Mutating an antibody against a YgjP-like metallopeptidase domain

The starting design is an antibody Fv that sits across a helix and the following loop of a YgjP-like metallopeptidase domain-containing protein from Oscillospiraceae.

Target: MLDFLEEHLPERLRPLLEKARELLPELTRKYAELMGVEYGSVKITSAQKRFGSCSGKNNICYSYILMQYPIEAIEYVVVHELAHTVHHDHSRDFYNLIAEYMPDYKQREKLLKK

Starting design: VH: QVQLQESGPGLVAPSQSLSITCTVSGFSLTDASINWVRQPPGKGLEWLGMITYFEDAYYNSALKSRLSISKDNSKSQVFLKMNSLHTDDTARYYCAREKNGRLDYWGQGTTLTVSS VL: DIVLTQSPASLSASVGETVTITCRASGNIGSNRAWYQQKQGKSPQLLVYSTSKLNDGVPSRFSGSGSGTQYSLKINSLQPEDFGSYYCQHRLGITWTFGGGTKLEIK

Structures and binding effects alike are computed by a model, not measured. Numbering is sequential along each chain. Binder residues are marked heavy or light, and all others belong to the target.

Along the helix, heavy D31 forms a salt bridge with R29, and heavy Y53, F54 and Y58 cover the stretch from R29 to L34. Heavy S33 hydrogen-bonds to E33, with heavy E98 nearby. The light chain reaches G36, D93 and Y101. Each candidate is made from the working design, the best so far, and compared with it.

We begin with heavy F54E/Y58N and light G93V. Heavy F54 rests on K30, E33 and L34, heavy Y58 on L34, and the light G93 backbone bonds to Y101. These mutations are likely detrimental to binding, and we drop them. The model cannot place this candidate reliably. Losing aromatic cover over hydrophobic L34 may contribute.

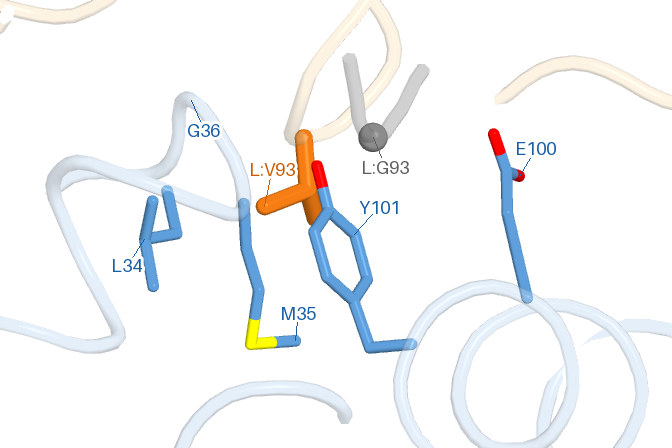
Light G93V on the earlier pose near target L34, E100 and Y101, with old side chains gray, new ones orange and the target blue. Throughout, dashed lines are the polar contacts of just the one model drawn; some don't hold up in repeat predictions, and the text doesn't count them.

Heavy F54Q/E98H with light G93H again alters the ring on the helix and the glycine at Y101, along with the acid beside E33. If these go ahead, the working design is predicted to be the better binder, so it stays. No dependable pose emerges, and no single mutation can be blamed.

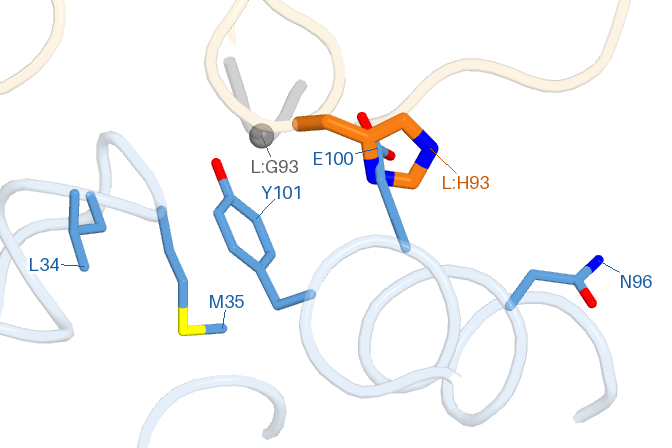
Light G93H on the earlier pose near target N96, E100 and Y101.

Heavy Y53T/F54M replaces neighboring rings on the helix, where the tyrosine lies against R29 and E33 and bonds to the K30 backbone. The modelled interaction loses strength, and the pair is discarded. The pose is uncertain, but flat rings may cover these long target side chains better.

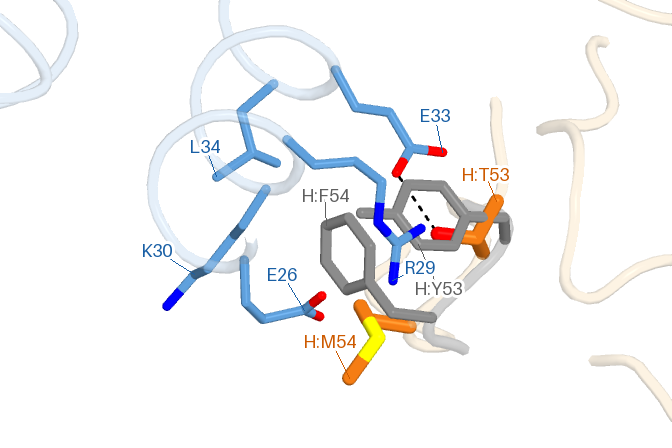
Heavy Y53T/F54M beside target R29, K30, E33 and L34.

In heavy A32Y/T52L/N100A, the original alanine has no lasting contact, the threonine grazes L34, and the asparagine leans on E38. The set makes predicted binding stronger and becomes the working design. Heavy L52 now packs against L34 as heavy F54 leaves it, heavy A100 still meets E38, and heavy Y32 makes no steady contact. Hydrogen bonds appear from light S50 to E38 and between the light G93 and target M35 backbones. Leucine against leucine is a plausible benefit, though not isolated.

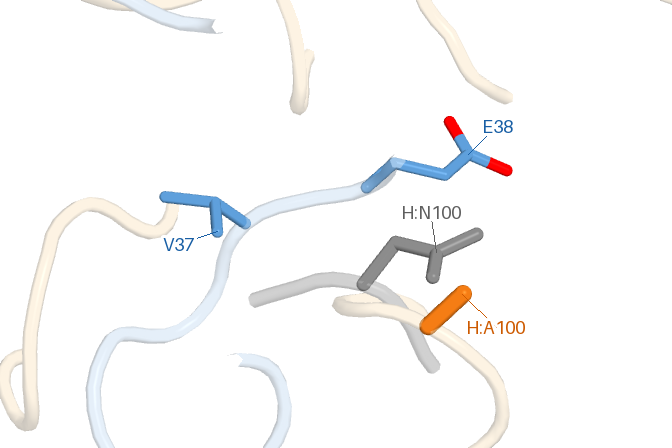
Heavy N100A beside target V37 and E38.

Next is heavy Y53E with light N32K/R91H. The tyrosine covers R29 and E33, light N32 bonds to the G36 backbone, and light R91 bonds to the E33 and L34 backbones while touching G36. With these in place, computed binding is much weaker, and we keep the working design. There is no trustworthy pose, perhaps because ring packing and backbone bonds are disturbed together.

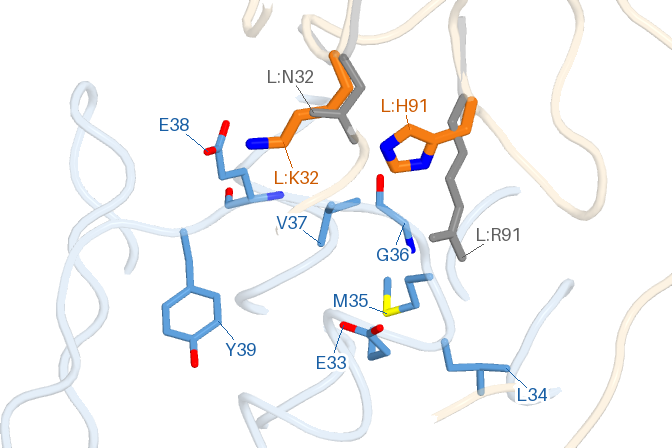
Light R91H/N32K on the earlier pose along target E33 to Y39.

Heavy Y53R changes only the ring over R29 and E33. It is likely very detrimental to binding and is rejected. The model settles on no pose. Arginine could pair with E33, but it also faces positive R29 and K30 and lacks the aromatic surface.

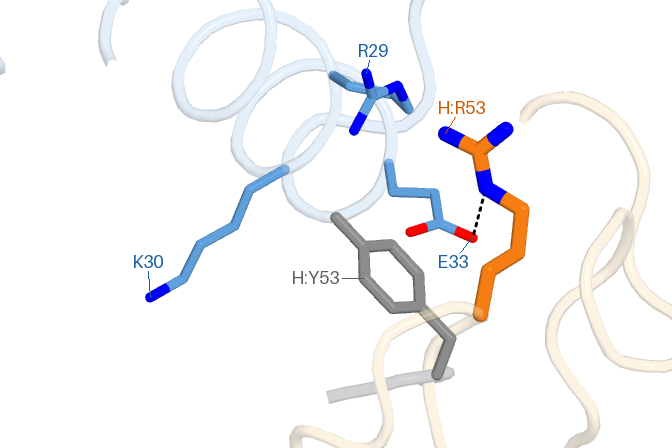
Heavy Y53R beside target R29, K30 and E33.

Heavy Y53Q with light L92V changes the same ring and a leucine resting on V86. If the pair goes ahead, the working design is expected to remain by far the better binder, so we leave it unchanged. Placement is again unreliable. With acidic, basic and neutral replacements all in losing candidates, the ring may matter more than charge.

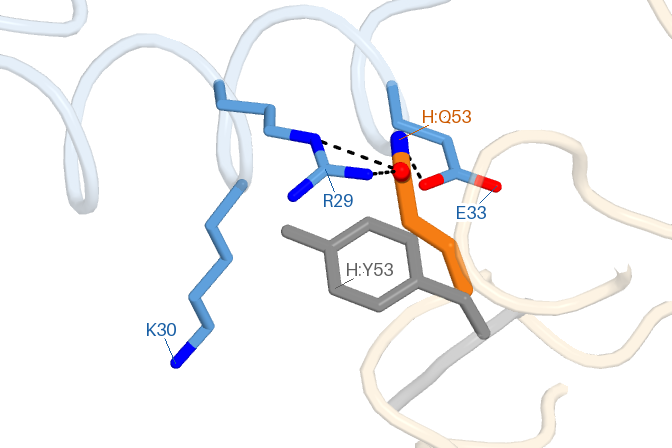
Heavy Y53Q beside target R29, K30 and E33.

Heavy S33F/E98S with light N32H alters the serine bonded to E33, the acid near it, and the asparagine bonded to the G36 backbone. The predicted interaction loses a great deal of strength, and the set is dropped. Without a firm pose, we can only suspect that phenylalanine crowds E33 while removing its hydrogen-bond partner.

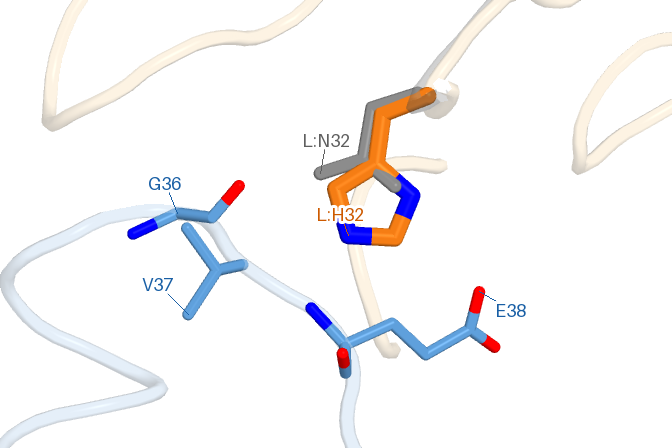
Light N32H on the earlier pose near target G36, V37 and E38.

Heavy E98Q alone alters the carboxylate close to E33. It makes predicted binding much stronger and enters the working design. The glutamine bonds to the E33 backbone, and heavy S33 packs on that residue in place of heavy F54. An amide of nearly the same shape probably turns repulsion into a hydrogen bond. Earlier candidates also removed this charge, but used other side chains and carried other mutations.

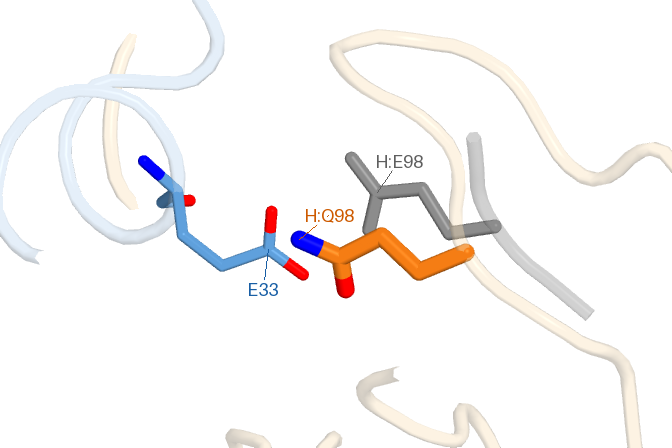
Heavy E98Q beside target E33.

Heavy S33N/F54E with light N32Y changes the serine on E33, the ring on K30 and the asparagine at G36. With these in place, modelled binding is far weaker, so none is kept. The pose is unresolved. Any attraction between the new glutamate and K30 apparently fails to offset the losses.

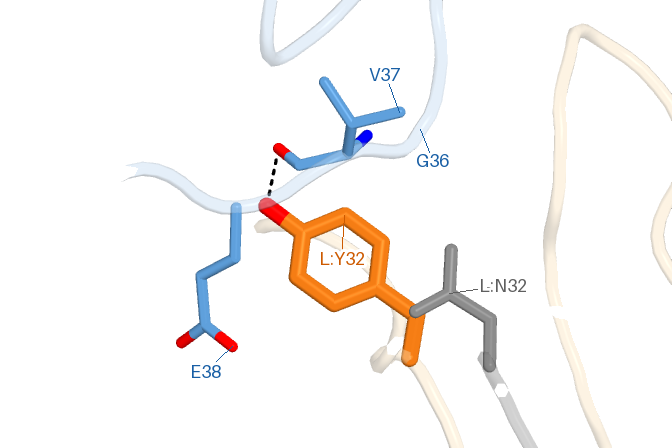
Light N32Y beside target G36, V37 and E38.

In light G30S/R91K/L92S, the glycine has no steady partner, the arginine holds the E33 and L34 backbones, and the leucine now only brushes E100. The set is likely beneficial for binding and is carried forward. Light K91 keeps the L34 bond and G36 contact but releases E33. Light S92 grazes E100 and Y101, light S30 stays free, and the heavy G101 backbone bonds to that of G36. Smaller side chains may let the loops settle, though the contacts give no clear explanation.

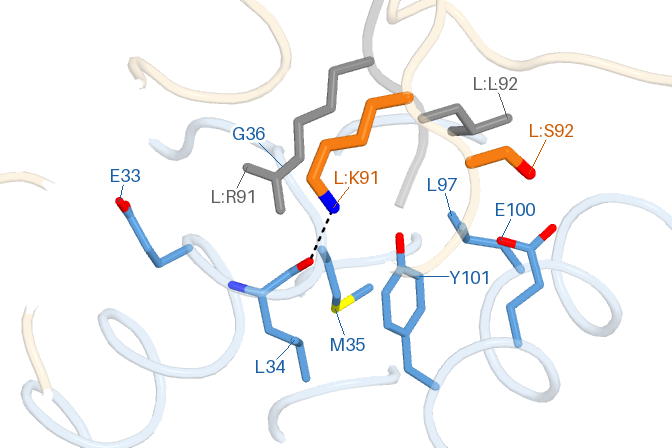
Light R91K/L92S near target E33 to G36, E100 and Y101.

Heavy D31Q/Y53N with light G93R changes the salt bridge to R29, the ring on the helix, and the glycine whose backbone bonds to E100 and Y101. If these go ahead, the working design is predicted to be much the better binder, and it stands. Heavy Q31 and N53 only skim the helix. Light R93 bonds to and packs on Y101 but loses E100, and the heavy G101 bond to G36 disappears. A loosened hold on the helix is a likely cause.

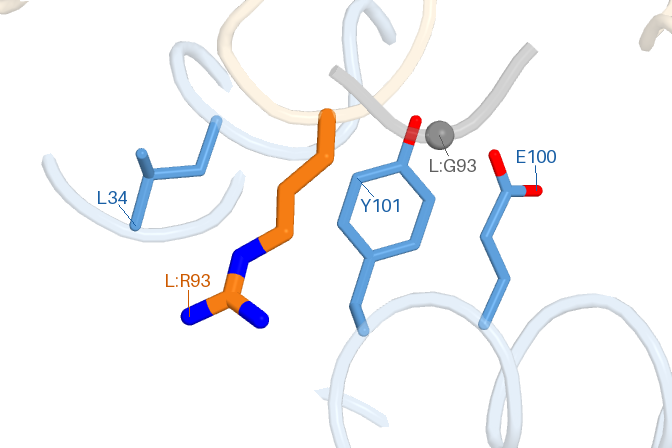
Light G93R beside target L34, E100 and Y101.

Heavy A100N with light S30V restores asparagine where alanine touches V37 and E38, and replaces a serine without steady contacts. The computed interaction gains strength, and both join the working design. Heavy N100 bonds to E38 and, through its backbone, to E33. Light V30 packs on D93, N96 and L97, its backbone bonding to H87. Heavy Y53 gains a bond to E26, and heavy G101 switches from G36 to E38. Either the polar bonds or the new packing could account for the gain.

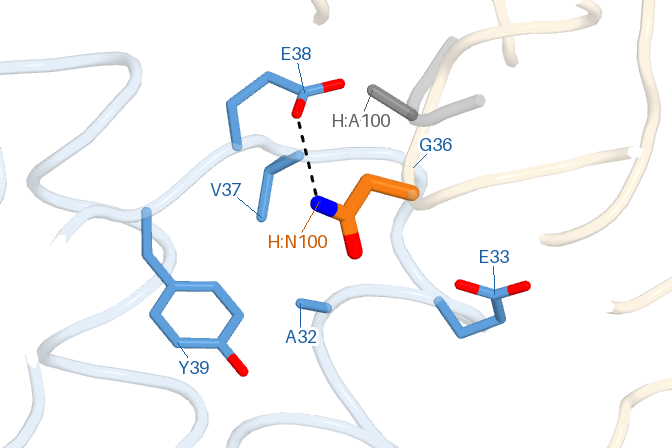
Heavy A100N near target E33, V37 and E38.

Heavy D31S replaces an aspartate that holds R29 through both salt bridge and backbone. It makes predicted binding weaker and is not kept. Only the backbone bond survives, while light N32 loses contact with V86 and light I94 with L34. The charge pair probably helps anchor the interface.

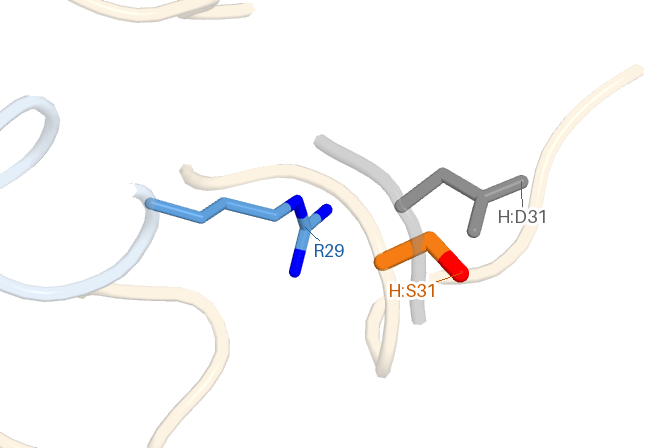
Heavy D31S beside target R29.

Heavy F54L changes the ring lying on K30. With leucine in place, expected binding is much weaker, so phenylalanine stays. Leucine still touches K30, and the contacts do not explain the drop. An aromatic face may suit lysine better, consistent with the earlier replacements here.

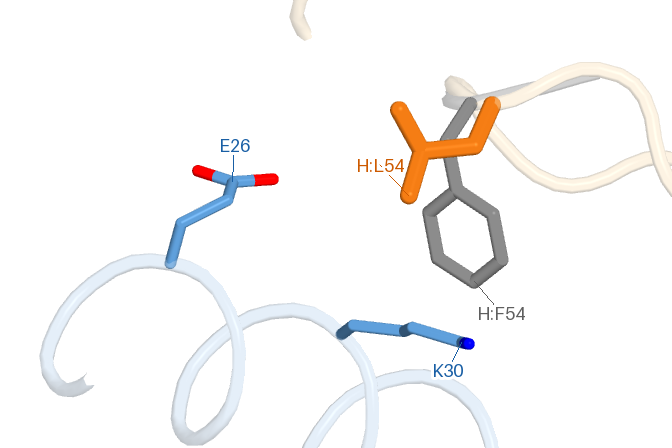
Heavy F54L beside target E26 and K30.

Heavy R102H replaces an arginine that packs against E38 and forms a salt bridge with it. It is likely very detrimental to binding, and we retain arginine. Histidine makes no steady contact. Heavy G101 regains G36, but heavy Y53 loses E26, and heavy Q98 and N100 loosen on E33. Shorter and mostly uncharged, histidine probably cannot hold E38.

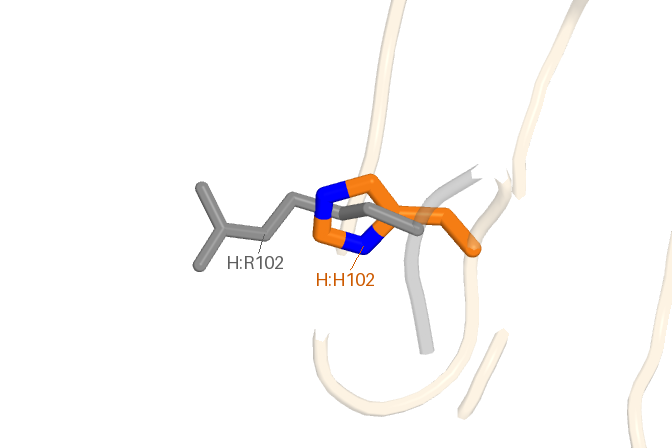
Heavy R102H with the old binder laid onto the new pose, where no target residue is close enough to draw.

The best design overall carries heavy A32Y/T52L/E98Q and light G30V/R91K/L92S. It has a confidently modelled interface and is predicted to bind far better than the start.

Final design: VH: QVQLQESGPGLVAPSQSLSITCTVSGFSLTDYSINWVRQPPGKGLEWLGMILYFEDAYYNSALKSRLSISKDNSKSQVFLKMNSLHTDDTARYYCARQKNGRLDYWGQGTTLTVSS VL: DIVLTQSPASLSASVGETVTITCRASGNIVSNRAWYQQKQGKSPQLLVYSTSKLNDGVPSRFSGSGSGTQYSLKINSLQPEDFGSYYCQHKSGITWTFGGGTKLEIK

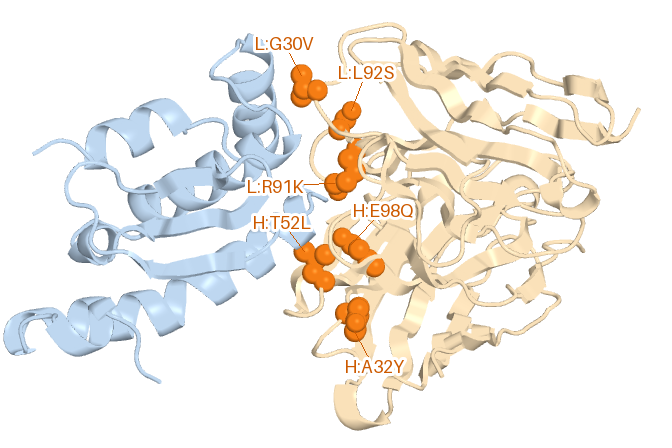
The final complex, with the target pale blue, the binder pale orange and side chains that differ from the start as orange spheres.

For this target, the predictions favor opposite charges at both ends of the site, with heavy D31 at R29 and heavy R102 at E38. Between them, they favor aromatic heavy Y53 and F54 over R29 and K30, and neutral polar partners for E33, above all heavy Q98 alongside small heavy S33. Less certain, because their mutations came in groups, are hydrophobic heavy L52 and Y58 at L34, heavy N100 at E38, light V30 near L97, light K91 at the L34 backbone and compact light G93 by Y101. The predictions argue against an acid beside E33, against giving up either salt bridge, and against trading the rings at heavy 53 and 54 for nonaromatic side chains.